# Side chains at the interface of a nanobody and Pam3 gp18

The target is the cyanophage baseplate Pam3 plug gp18 domain-containing protein.

Target sequence: MQIITLSAEMSQQFNISLDSVSCTMKFHQHTTGLYLDLWVGDAAVCLGVLCMNANRLVRYSYLRARTGFSGDLFFIDSQGADDPQWSELGTRFQLCYITNAELESAAA

Starting nanobody, numbered sequentially along the chain: QVQLQESGGGLVQPGGSLRLSCAASGFTEIPVAEYWVRQAPEKGLEWVSTIWIENGNTYYKESVKGRFTVSRDNAKNTLYLQMNSLKPEDAAQYYCATRAVGYDSGAKDYRGQGTQVTVSS

All structures and outcomes here are predictions, with no laboratory measurements behind them.

## CDR1 and CDR2

The first mutant combines Thr28→Tyr and Glu29→Lys in CDR1, and it ranks about level with the starting design. Old and new residues alike only graze target Ala106, with position 28 also brushing target Ala107. Binder Ile30 gains a contact with target Ile98, to no evident benefit. The start remains the best design so far.

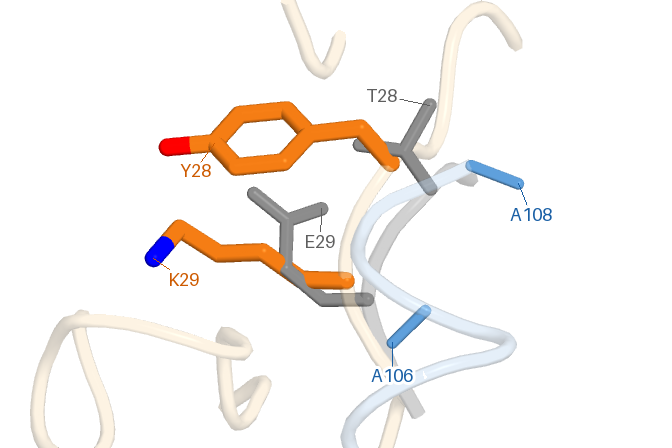
Thr28→Tyr and Glu29→Lys near target Ala106 and Ala108, with old side chains in gray, new ones in orange and target residues in blue. Throughout, dashed lines are the polar contacts of just the one model drawn; the description keeps to bonds found in a majority of the models.

With Thr50→Ser and Trp52→Thr in CDR2, the modelled interaction gets weaker. Thr50 hydrogen-bonds to the backbone of target Ser78, while Trp52 spreads across target Ile3, Ile76, Ser78 and Gln94. The mutant cannot be placed reliably on the target. Losing the broad indole ring is a plausible cause, although either mutation could contribute.

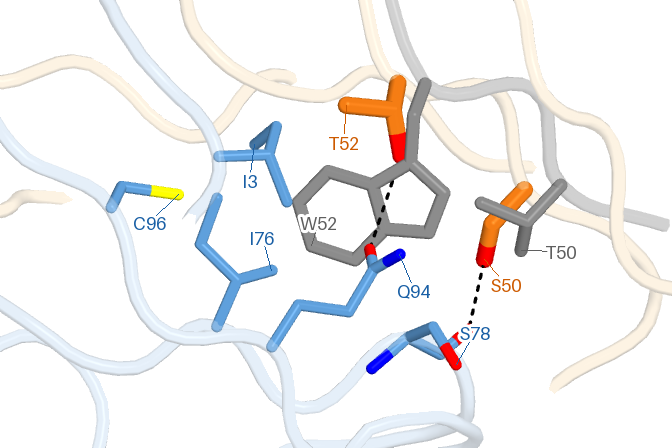
Thr50→Ser and Trp52→Thr beside target Ile3, Ile76, Ser78 and Gln94.

## CDR3 and its neighboring loops

Tyr103→Arg and Gly106→Asn, both in CDR3, are expected to enhance affinity greatly. Arg103 preserves the tyrosine's contact with target Leu103 and its backbone hydrogen bond to target Arg56, and adds a backbone-to-backbone bond with target Ala107. Where glycine hardly reached the surface, Asn106 rests against target Ala54 and Asn55, hydrogen-bonding to that asparagine and to the backbone of target Arg56.

These gains seem to outweigh losses elsewhere, including the salt bridge from binder Asp104 to target Arg59. The pair shares the credit and is carried forward in the best design so far.

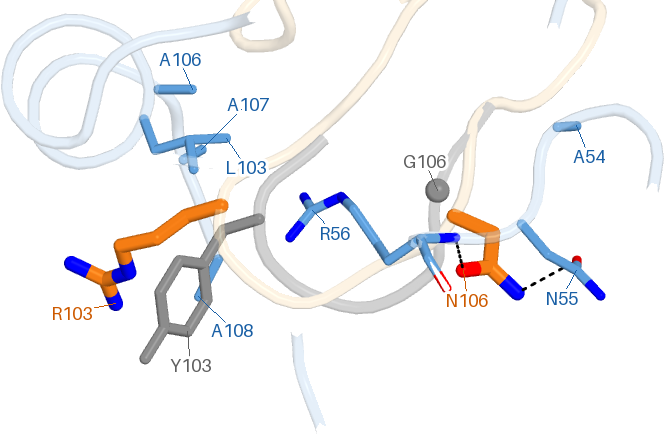
Tyr103→Arg and Gly106→Asn with target Ala54, Asn55, Arg56, Leu103 and Ala107.

Adding Glu54→Phe in CDR2 and Ser105→Trp in CDR3 makes binding far less likely, by the model. Glu54 lies against target Met1 and Ile3, and the backbone of Ser105 bonds to target Arg56. Two bulky rings may be hard to accommodate, but there is no dependable structure of the mutant complex to confirm this.

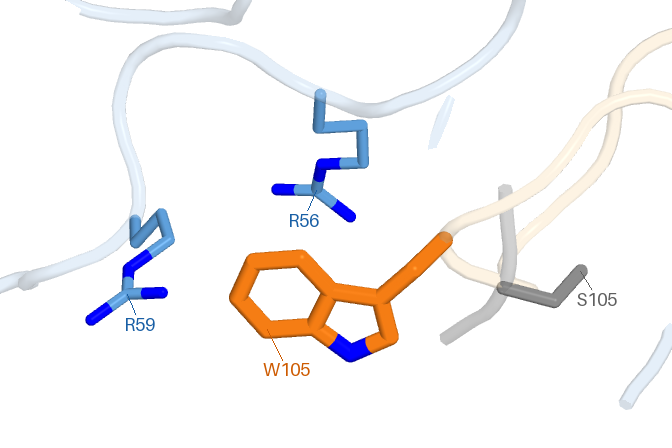
Ser105→Trp near target Arg56 and Arg59.

Arg99→Gln, at the start of CDR3, ranks worse than the best design so far. Like arginine, glutamine touches target Ile76 and bonds to the backbones of target Asp77 and Gly80, so the local contacts offer no explanation. Farther away, binder Tyr59 loses its hydrogen bond to target Gln94, which may matter.

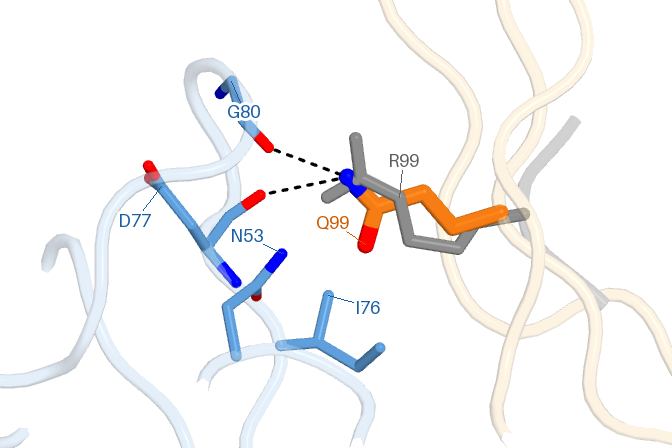
Arg99→Gln among target Asn53, Ile76, Asp77 and Gly80.

Pairing Ile30→Met in CDR1 with Arg103→Asn is expected to reduce affinity sharply. Met30 still meets target Glu102 but gives up target Ala106. Asn103 holds on to target Arg56 and Leu103 but loses the backbone bond with target Ala107. Both losses involve the target's C-terminal tail, suggesting that a grip there is valuable.

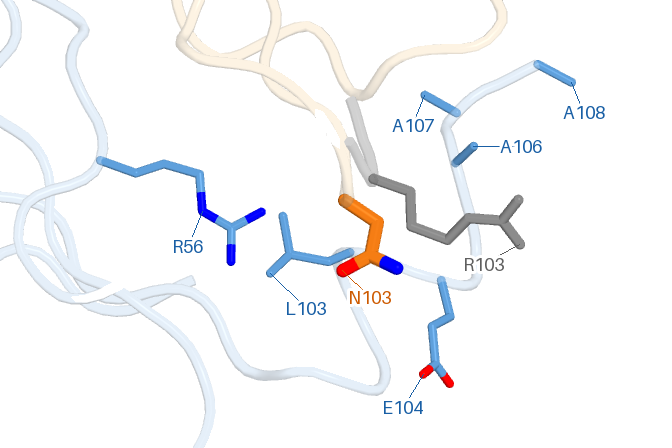
Arg103→Asn beside target Arg56, Leu103 and Ala107.

The mutant with Glu54→Val and Arg103→Glu ranks far worse. Val54 makes no lasting contact in place of those with target Met1 and Ile3, and Glu103 merely skims target Arg56 and Arg59. The whole nanobody shifts, costing Ile30, Thr50 and Trp52 some of their packing. An acidic residue might seem suited to the target's arginines, yet no salt bridge forms.

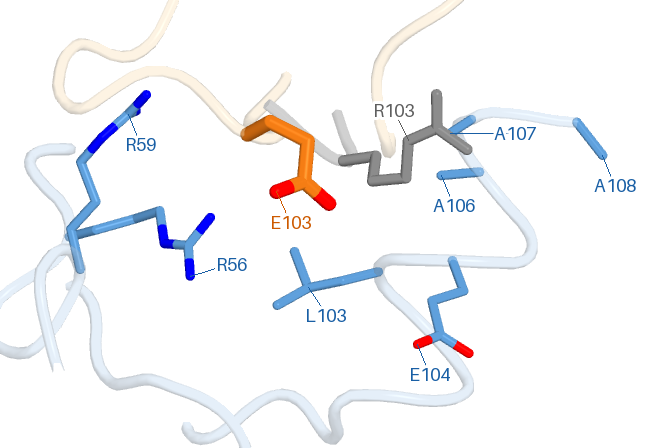
Arg103→Glu with target Arg56, Arg59, Leu103 and Ala107.

## Along the CDR3 loop

Val101→Asp with Ser105→Asp leaves the modelled interaction much weaker. Val101 normally sits against target Phe74, and the Ser105 backbone bonds to target Arg56, but the mutant finds no trustworthy binding position. Burying a carboxylate beside a phenyl ring would strip away its water at a high cost, though Asp105 may share the blame.

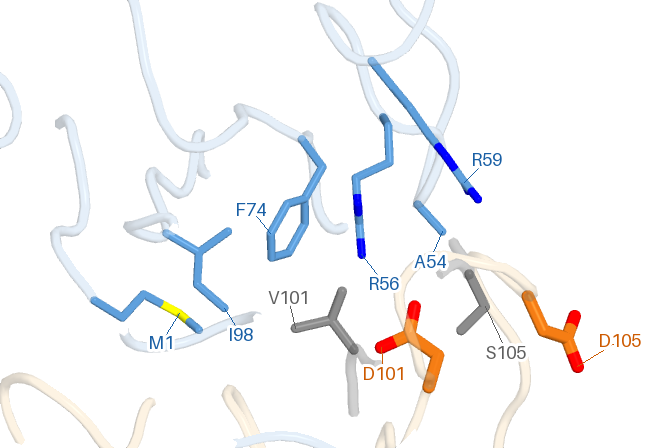
Val101→Asp and Ser105→Asp, overlaid on the earlier design's pose, near target Arg56, Arg59, Phe74 and Ile98.

By the model, Arg99→Tyr makes the nanobody more likely to bind. Tyrosine retains the contact with target Ile76 and the bond to the target's Gly80 backbone. It trades the bond to target Asp77 for one to target Asn53 and also leans on target Ala54. A rigid ring with a polar tip probably suits this partly greasy, partly polar patch. Although binder Glu54 loses touch with target Met1, this becomes the best design so far.

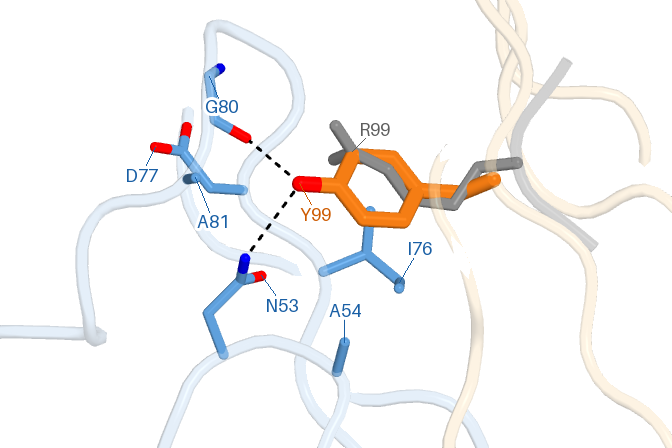
Arg99→Tyr among target Asn53, Ala54, Ile76, Asp77 and Gly80.

Asp104→Ile leaves predicted affinity essentially unchanged and is not kept. Both residues bond to target Arg59 through their backbone, and isoleucine also nestles against it. The charge seems dispensable, consistent with the salt bridge having already gone.

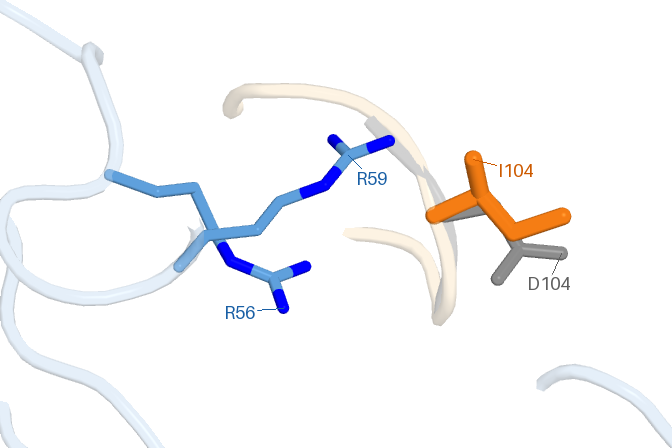
Asp104→Ile next to target Arg56 and Arg59.

When Val101→Ile and Ala107→Pro are introduced together, the modelled interaction gets stronger. The larger Ile101 reaches target Arg56 and Leu103 as well as Phe74. Proline, which has no amide hydrogen, forfeits alanine's backbone bond with target Ala54, but stays against target Ala54 and Phe74 and adds Ile76. Binder Glu54 also regains target Met1. Fuller coverage of the hydrophobic surface probably explains the gain, and both mutations join the best design so far.

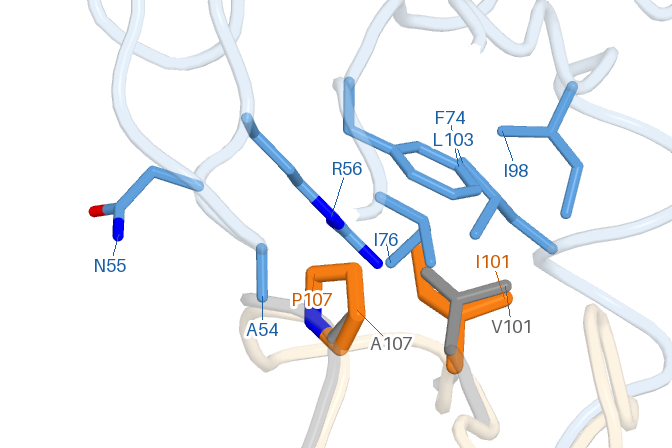
Val101→Ile and Ala107→Pro with target Ala54, Arg56, Phe74, Ile76 and Leu103.

Tyr99→Asp plus Ser105→Asp is expected to reduce affinity severely. Ser105 by now only brushes target Arg56 and Arg59, whereas Tyr99 engages target Asn53, Ala54, Ile76 and Gly80. No convincing complex emerges for the mutant. Exchanging the ring for a short, charged side chain looks costly, but the effect of Asp105 again cannot be separated.

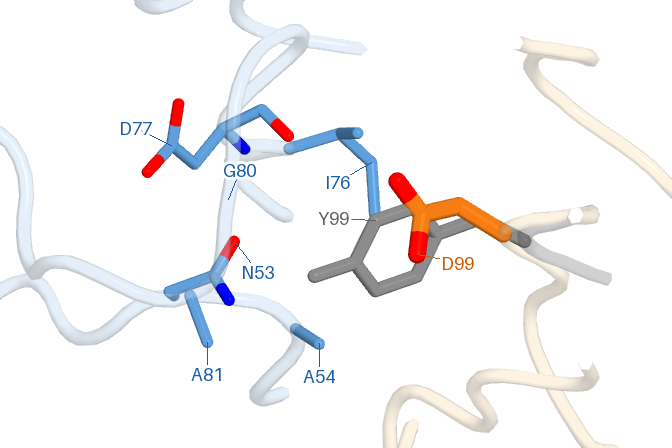
Tyr99→Asp, overlaid on the earlier design's pose, near target Asn53, Ala54, Ile76 and Gly80.

Gly102→Leu ranks worse. Either residue makes only glancing contact with target Arg56, Leu103, Ala106 and Ala107, so the contacts do not account for the drop. Glycine may allow a loop shape that is harder for leucine to adopt.

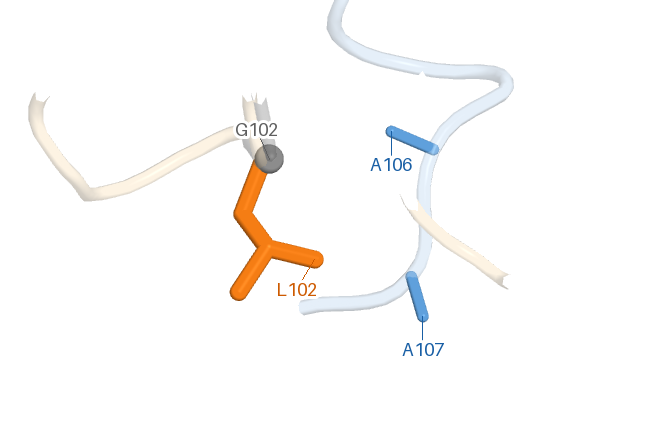
Gly102→Leu beside target Ala106 and Ala107.

The Ile101→Leu mutant is far less likely to bind, by the model. Leucine keeps target Phe74 and Leu103 but exchanges target Arg56 for Ile98. Since the two side chains are isomers, shape is the likely issue: isoleucine branches nearer the backbone and may fit or steady the loop better.

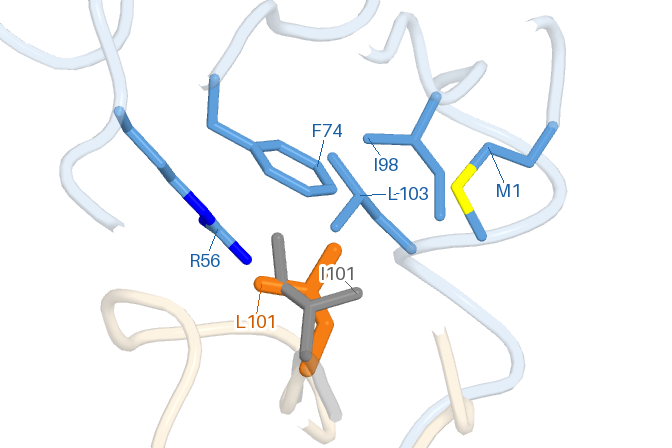
Ile101→Leu among target Arg56, Phe74, Ile98 and Leu103.

Tyr99→Arg, which restores the starting residue, weakens the modelled interaction. Arginine here keeps the contacts with target Asn53, Ala54 and Ile76 but lacks the bond to Gly80. It had that bond earlier and still ranked below tyrosine, so the ring itself probably helps.

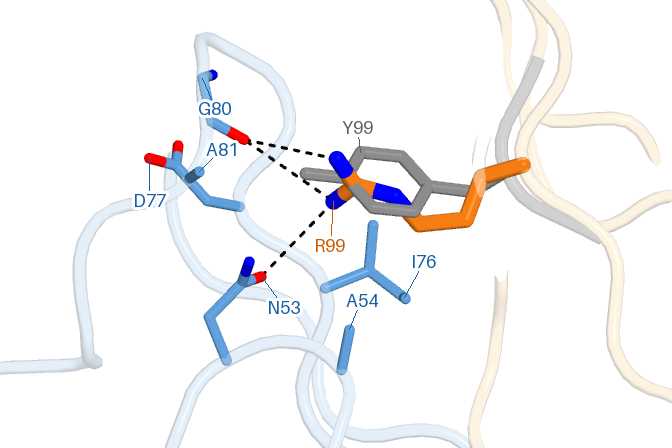
Tyr99→Arg with target Asn53, Ala54, Ile76 and Gly80.

## The edge of CDR2

Asn55→Lys in the binder's CDR2 ranks far worse than the best design so far. Neither residue does more than graze target Ile3, but the neighbors change: binder Trp52 swaps target Ser78 for Cys96, and binder Glu54 loses target Ile3. The damage may therefore be indirect, through the loop's shape.

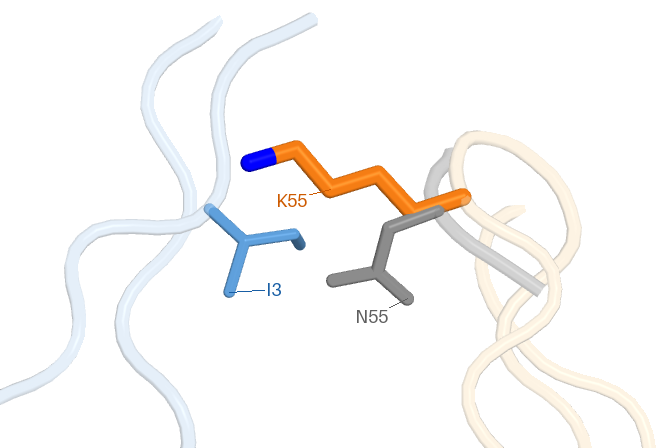
Binder Asn55→Lys near target Ile3.

At the same binder position, Asn55→Ser is expected to reduce affinity. The faint touch on target Ile3 gives way to no stable contact. With both a longer and a shorter replacement faring worse, asparagine may be supporting the CDR2 turn.

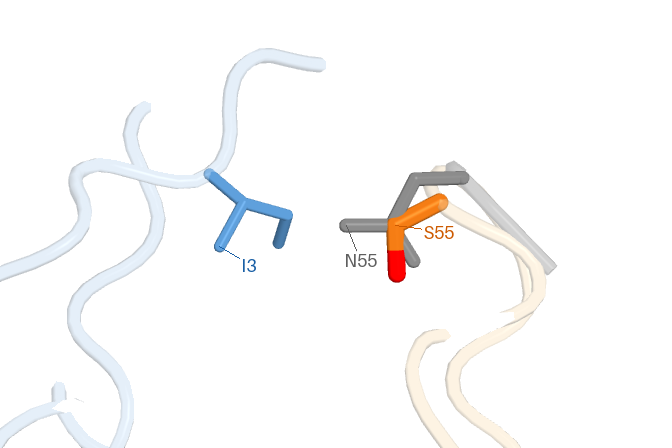
Binder Asn55→Ser near target Ile3.

## The whole interface

The best design overall carries Arg99→Tyr, Val101→Ile, Tyr103→Arg, Gly106→Asn and Ala107→Pro. It ranks far better than the start, and its interface is predicted with confidence.

Final sequence: QVQLQESGGGLVQPGGSLRLSCAASGFTEIPVAEYWVRQAPEKGLEWVSTIWIENGNTYYKESVKGRFTVSRDNAKNTLYLQMNSLKPEDAAQYYCATYAIGRDSNPKDYRGQGTQVTVSS

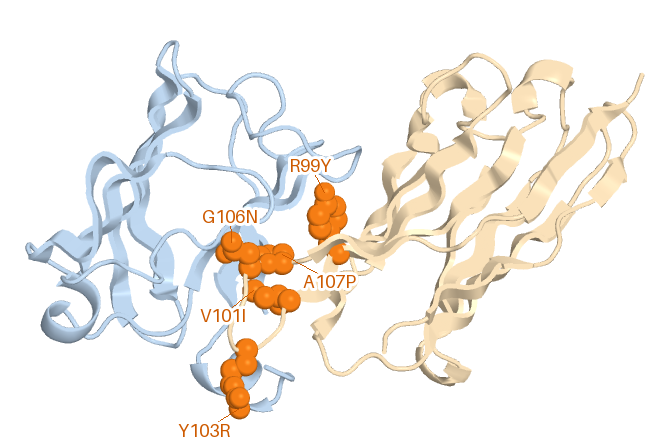
The final complex, with the target in pale blue, the binder in pale orange and side chains that differ from the start as orange spheres.

The predictions favor a CDR3 that covers target Phe74, Ile76 and Leu103 with well-fitting nonpolar groups and hydrogen-bonds to the loop around target Arg56. In the binder, that means an aromatic ring with a polar tip at 99 and isoleucine in preference to leucine at 101. The long Arg103, the amide of Asn106 and the compact Pro107 are also favored, though each was tested only alongside another mutation. Outside CDR3, binder Trp47, Thr50 and the broad Trp52 hold the region around target Ser78, while Ile30 and Val32 add hydrophobic contact.

The predictions also favor keeping binder Gly102 and Asn55, despite their scant contact, whereas positions 28, 29 and 104 tolerate the replacements tried. On the less certain evidence of paired mutations, they argue against shrinking binder residues 50 and 52, placing bulky rings at 54 and 105, or putting acidic side chains at 99, 101, 103 or 105.